Minibinder variants against copper resistance protein C

The target was copper resistance protein C from Enterobacterales.

Target sequence: MNSNMSKRFIATALLMAGLAINQQAQAHAHLESASPANQSMVETSPKQLILSFSEGVEPAFSGVELKDGGSKTIATGEATVDPADKKKMIIPLSTPLAQGKYEVDWHAVAEDGHKTKGSYEFNVK

Starting binder sequence: SEEEYEKVLEKMKKYYKRVKFKSKKIRKLVEKLLEYMEKMRDADDLEFFEEQFEKLLEKDKKQ

Computed backbone of the complex, before any changes:
């Protein structure tokens, strides 16, 4: 009948579960780099977006939404991964991007099933 | 909710067992999706995975 010890064990278990969740969050696919890079300025329109994640992703359940400075969605090609590196998600761009700022809203499903999302931006001169 | 997640997942599993898939690739993707849902059990992702499930079934019908 030590209710204080039970409350401490419950709080400790929740904290330890929170720490385990944080360790698993480091195993989640988070964006490590991109081409074009976040907050970069590129001289010419890229022919593709490359998003490099911390672990492999499932392209069938992953993707991006590309928006211009007016928040207009720009059509992209189908997401694939590099056959040699499932951490690299490739988004083809069939139409040249005009000068301006672009936002990439991405979501990724890691091979272990964890879903993550984020955004970054780049500029075209 | 977690209870809604379980009900939807069980419904999707029952439907999966009854479907005759035309595409082996799509069948394996549905299996992987169900595996993710079983493992993750994140109610915030229910709508996303439910939408993916429906899209895969529709794509298979058009095979």
């Amino acid at each position: 009948m030590n209710s204080n010890m039970s409350k401490r064990f419950i709080a400790t278990a929740l904290l330890m579960a929170g720490l385990a969740i944080n360790q698993q969050a480091q195993a989640h696919a988070h964006l490590e780099s991109a081409s074009p890079a976040n907050q970069s300025m590129v001289e010419t329109s890229p022919k593709q977006l490359i998003l490099s994640f911390s672990e492999g992703v499932e392209p069938a359940f992953s993707g991006v939404e590309l928006k211009d400075g007016g928040s207009k969605t720009i059509a992209t090609g189908e997401a694939t991964v590099d056959p040699a590196d499932k951490k690299k998600m490739i988004i083809p761009l069939s139409t040249p991007l005009a000068q301006g700022k672009y936002e990439v809203d991405w979501h990724a499903v890691a091979e272990d099933g964890h879903k993550t999302k984020g955004s970054y931006e780049f500029n075209v001169k | 909710s977690e209870e809604e997640y379980e009900k939807v997942l069980e419904k999707m599993k029952k439907y999966y067992k009854r479907v005759k898939f035309k595409s082996k690739k799509i069948r394996k993707l549905v299996e992987k999706l169900l595996e993710y849902m079983e493992k993750m059990r994140d109610a915030d992702d229910l709508e996303f995975f439910e939408e993916q499930f429906e899209k895969l079934l529709e794509k298979d019908k058009k095979q």

All structures and effects on binding described here were computed, not measured.

Trial 1. M40Q replaced a methionine on binder helix 2 that lay against the target's G113 and H114. In predicted binding, the variant was an improvement, and it became the running best. The glutamine touched the same residues, so the contacts did not explain the gain, although a polar amide may suit this stretch of backbone and histidine better.

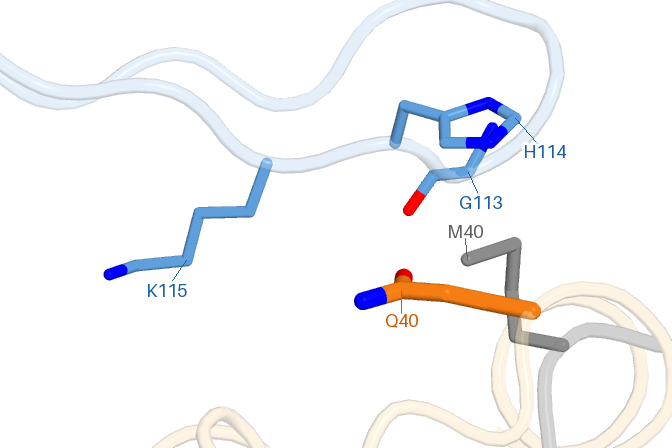
M40Q beside target G113, H114 and K115, with the old side chain in gray, the new one in orange and the target's residues in blue. Only one of the repeated predictions is pictured each time, with dashes for its possible hydrogen bonds; only those that persist from model to model count as bonds in the text.

Trial 2. Y36H altered a helix 2 tyrosine that spread across target E58, F61, V109 and E111 through G113. With this mutation, affinity was expected to fall sharply, and Y36 stayed. The variant could not be placed on the target with confidence. The smaller, more polar histidine probably could not cover the surface that the tyrosine had spanned.

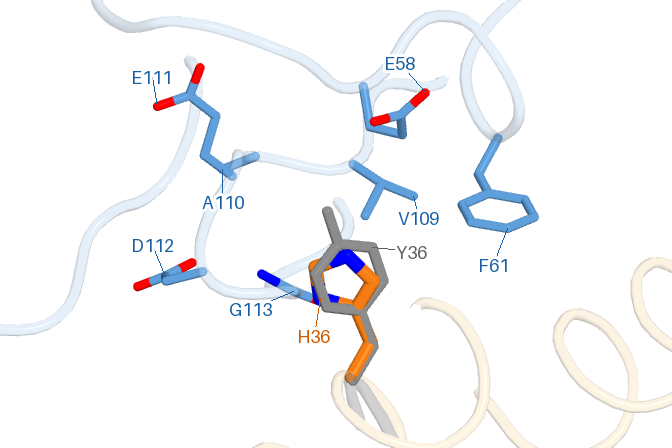
Y36H overlaid on the earlier design's pose, among target E58, F61 and V109 through G113.

Trial 3. Q52F put an aromatic ring in place of a helix 3 glutamine that rested on target F61. When modelled, it appeared to impair binding severely, and it was not kept. No reliable pose emerged. Two phenylalanines can pack well together, but here the added ring may have lacked room or removed useful polarity.

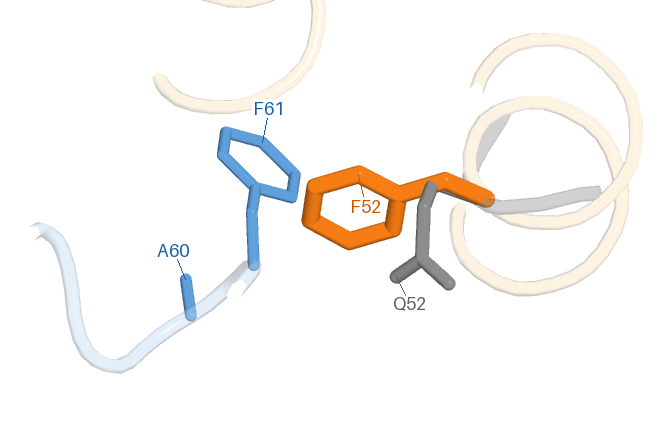
Q52F overlaid on the earlier design's pose, near target A60 and F61.

Trial 4. D45W+Q52W placed tryptophans at two helix 3 positions, where D45 had touched target K115 and Q52 had touched target F61. The predicted hold on the target was far looser, and the running best stood. The binding arrangement was too uncertain to read. Added bulk and the loss of a negative charge near K115 were both plausible causes, but the mutations could not be judged separately.

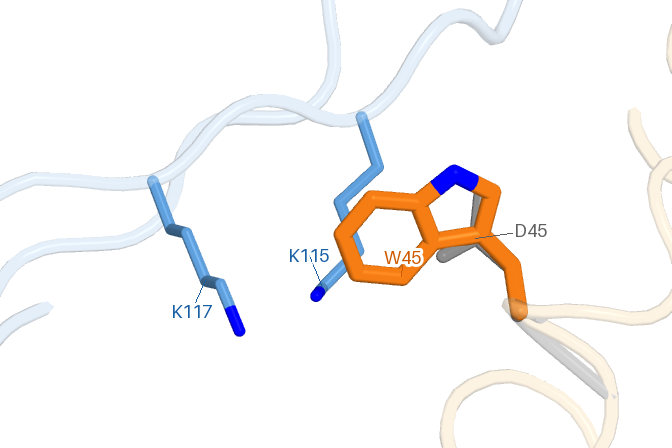
D45W overlaid on the earlier design's pose, near target K115 and K117.

Trial 5. Q52V exchanged the glutamine next to target F61 for a short, branched side chain. It amounted to a large downgrade in predicted binding and was dropped. The valine still met F61, but the pose shifted: binder L56 came away from F61, while binder D45 gained a salt bridge to target K115. Valine lacks glutamine's reach and polar tip and is less at home in a helix, any of which may have unsettled helix 3.

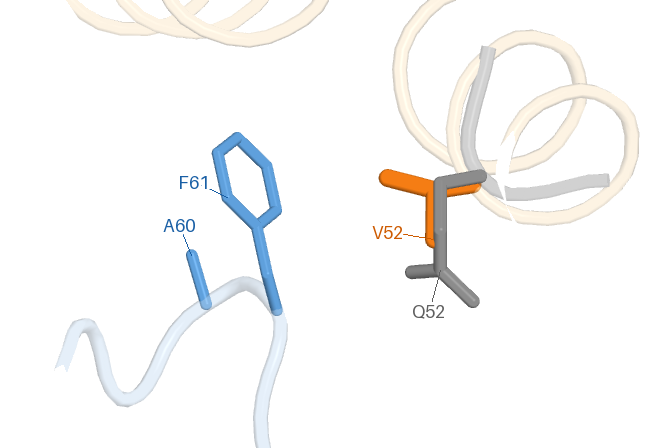
Q52V beside target A60 and F61.

Trial 6. Q40F changed the helix 2 glutamine that lay along target G113 and H114. In this binder, the mutation greatly reduced computed binding, so Q40 remained. The phenylalanine kept those contacts and reached target D112, and salt bridges appeared from binder D45 to target K115 and from binder K59 to target E78. These added contacts did not account for the loss. As with methionine, a nonpolar side chain may have been a poor match for this polar patch.

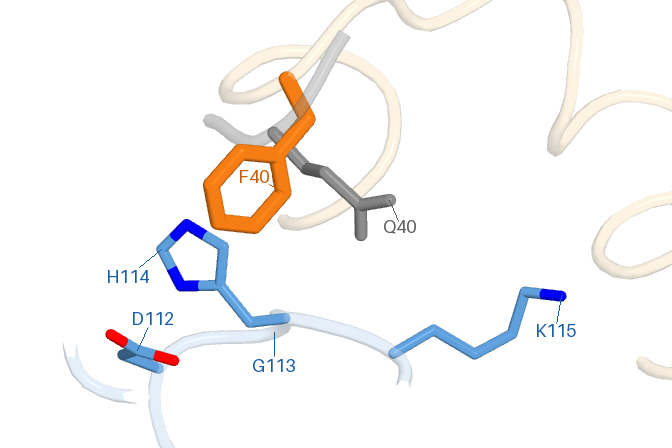
Q40F beside target D112, G113, H114 and K115.

Trial 7. K39L+Q40R changed neighbours on helix 2, where K39 only grazed target D112 and Q40 sat against target G113 and H114. With the pair in place, affinity was predicted to decrease, and neither was carried forward. L39 likewise only brushed D112, while R40 kept the glutamine's packing and hydrogen-bonded to H114. Removing the lysine near acidic D112 could have been costly, as could putting arginine near the target's K115, but the trial did not separate them.

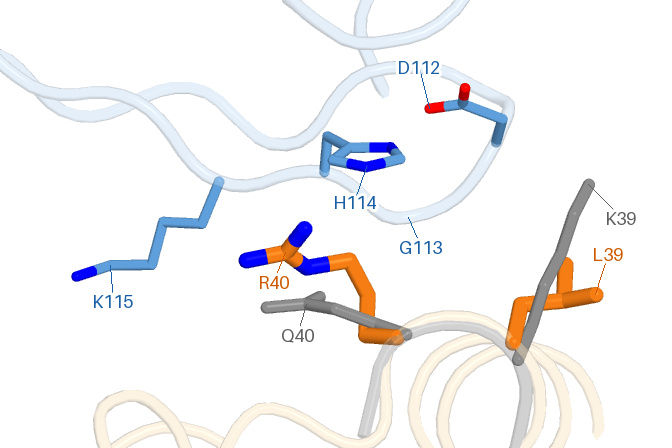
K39L+Q40R beside target D112 through K115.

Trial 8. Y36S cut back the binder tyrosine that covered target E58, F61, V109 and E111 through G113. In the model, it appeared to weaken binding, and the running best was unchanged. The serine touched only G113, hydrogen-bonding to its backbone. Binder K39 and Q40 gained hydrogen bonds to the backbone of target D112 and K115, respectively, while binder D45 lost its packing against K115. The new bonds may explain why serine cost less than histidine, but they seemingly could not replace the tyrosine's broad coverage.

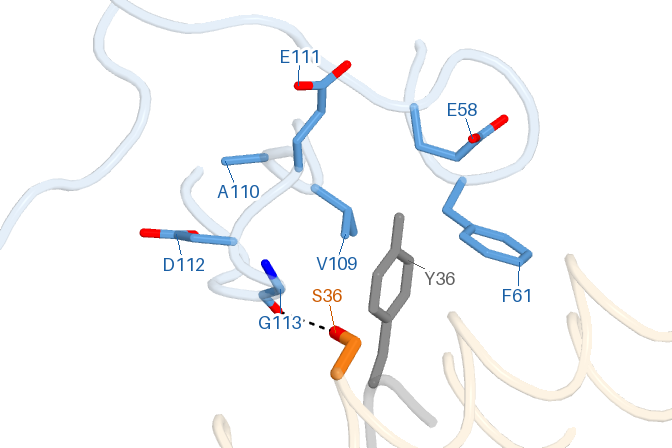
Y36S among target E58, F61 and V109 through G113.

Trial 9. K11R+Y15K changed two helix 1 residues, neither in steady contact with the target. The computed hold on the target was tighter, and both mutations joined M40Q in the running best. The new residues made no lasting contact either, so the interface offered no explanation. An indirect effect on the binder's fold or surface charge was possible, and neither mutation could be credited alone.

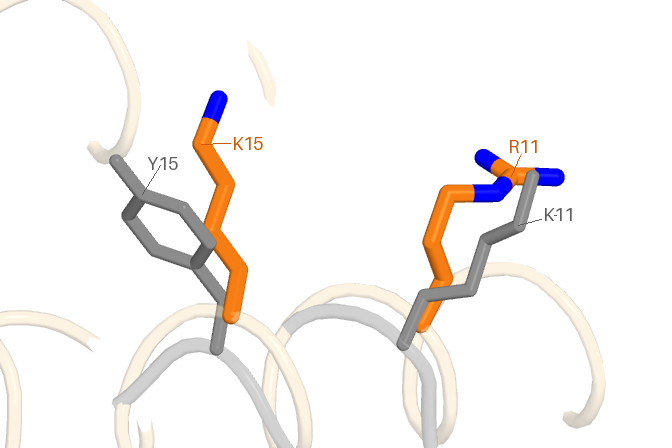
K11R+Y15K on the binder, with no target residue near enough to draw.

Trial 10. F49W enlarged a helix 3 phenylalanine that made only glancing contact with target G113. This counted as an upgrade to predicted binding and was carried into the running best. The tryptophan settled against target F61 and V109, although binder K32 lost its packing against target E58. The larger indole probably reached a hydrophobic patch that phenylalanine had fallen short of, joining binder Y36 and F48 there.

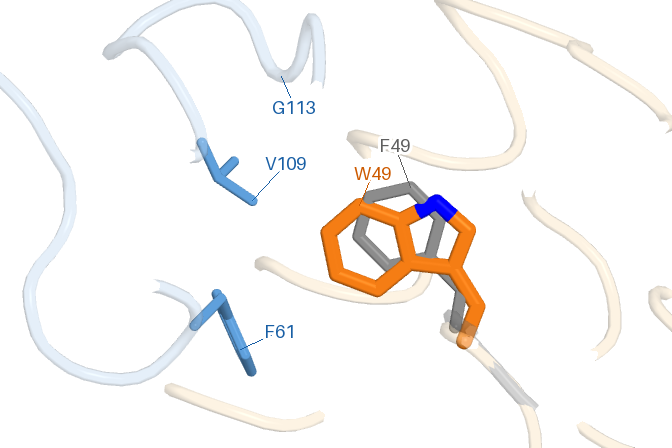
F49W beside target F61, V109 and G113.

Trial 11. E54D shortened a helix 3 glutamate that had no persistent contact with the target. As far as predicted binding went, the variant was about the same, and the running best kept E54. The aspartate did not engage the target either. Keeping the same charge at a position outside the interface presumably changed little that mattered.

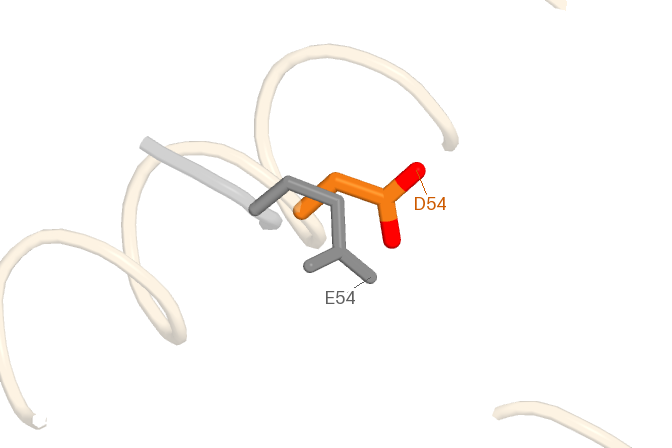
E54D on the binder, with no target residue close enough to show.

Trial 12. D42N removed the charge from a binder loop residue that made no regular contact with the target. Affinity was expected to stay roughly where it was, and the mutation was not adopted. The asparagine also had no steady partner on the target. Its similar size probably let it serve the loop about as well as aspartate.

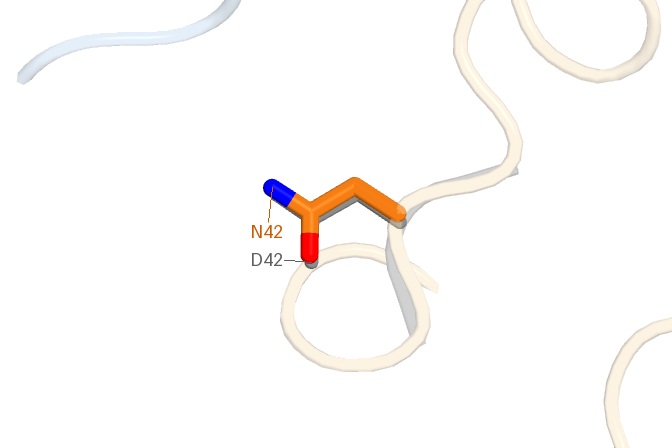
D42N on the binder, with no target residue within drawing range.

Trial 13. Q52L gave the binder a nonpolar residue of similar size in place of the glutamine against target F61. As modelled, it appeared to impair binding, so Q52 was retained. The leucine still touched F61, but binder L33, F48 and L56 all lost contact with that ring. Binder K32 moved against it instead, and binder Y36 gained a hydrogen bond to target E58. Together with the other replacements here, this suggested that glutamine's shape and polarity let its neighbours close around F61.

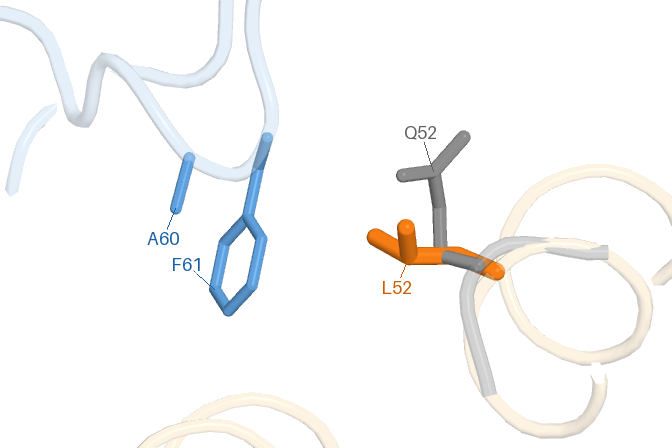
Q52L beside target A60 and F61.

Trial 14. L29K introduced a charge at a helix 2 leucine that nestled against target A60 and F61. The modelled grip on the target was looser, and L29 stayed. The lysine kept A60 but lost F61, and the salt bridge from binder K32 to target E58 disappeared. Leucine probably gave the ring better nonpolar cover, and another positive charge one turn from K32 may have disturbed that residue.

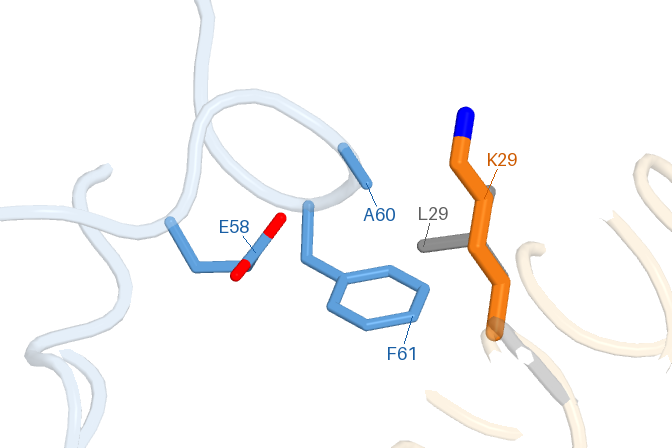
L29K beside target E58, A60 and F61.

Trial 15. L29F+W49Y changed both contacting helices, where L29 had met target A60 and F61 and W49 had met target F61 and V109. The pair was a major downgrade in predicted binding and was discarded. There was no dependable pose from which to read contacts. Phenylalanine may have crowded position 29, or tyrosine may have lacked the reach needed at 49, but neither mutation was tested alone.

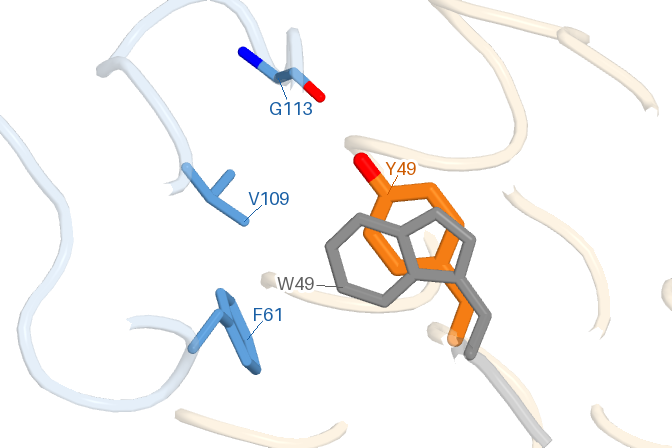
W49Y beside target F61, V109 and G113.

Trial 16. F48Q+K59E altered helix 3, where F48 lay against target F61, H107, V109 and K115, and K59 formed a salt bridge with target E78. In this binder, the pair sharply reduced predicted binding, and the running best stood. Q48 made only a hydrogen bond to K115, and E59 had no steady contact. Binder Y36 lost its packing and backbone hydrogen bond with target E111, while binder K32 and W49 picked up F61 and K115, respectively. Lost aromatic packing and the reversed charge near E78 could each have contributed, in unknown shares.

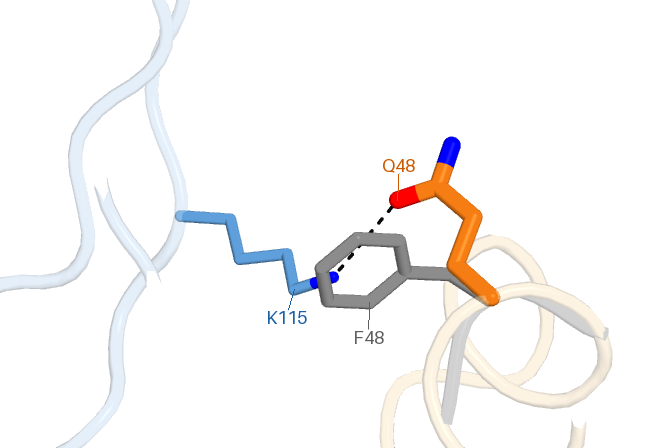
F48Q beside target K115, with the old binder overlaid on the new pose.

The best design overall came from trial 10 and carried K11R+Y15K+M40Q+F49W. Its predicted binding was far better than that of the start, and its interface was modelled with confidence.

Final binder sequence: SEEEYEKVLERMKKKYKRVKFKSKKIRKLVEKLLEYMEKQRDADDLEFWEEQFEKLLEKDKKQ

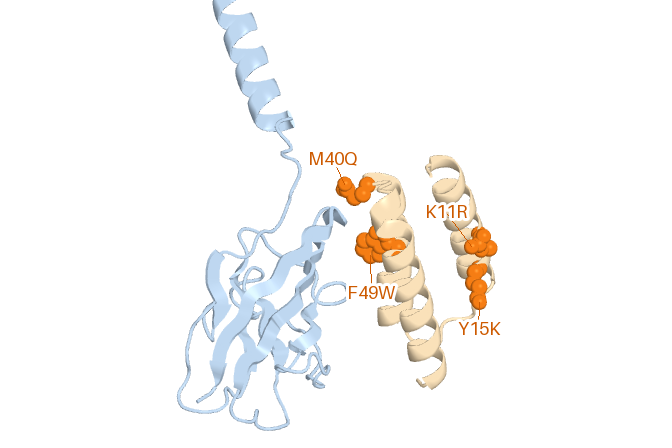
The whole final complex, with the target in pale blue, the binder in pale orange and the side chains that differ from the start as orange spheres.

The predictions favored a binder that enclosed the target's F61 and V109 with helices 2 and 3. Binder Y36, F48 and W49 set aromatic rings against both residues, while L29, L33, L56 and Q52 completed the surround of F61. Tyrosine was preferred at 36, where it also hydrogen-bonded to the backbone of target E111, and tryptophan was preferred over phenylalanine at 49. At 52, glutamine outranked every more hydrophobic residue tried.

Around that core, the favored design used polar side chains. In the final model, binder Q40 hydrogen-bonded to target H114 and the backbone of D112. Binder K32, D45 and K59 formed salt bridges with target E58, K115 and E78, respectively, though none of these charges was tested alone. R11 and K15 on the binder were favored as a pair, for no evident reason at the interface, and conservative mutations at 42 and 54 made little difference.

The predictions argued against shrinking binder Y36, putting lysine at 29, making 40 or 52 hydrophobic, and repeating the pairs K39L+Q40R, L29F+W49Y or F48Q+K59E. They favored keeping the packing around target F61 intact, since extra hydrogen bonds or salt bridges did not make up for its loss in any variant tried.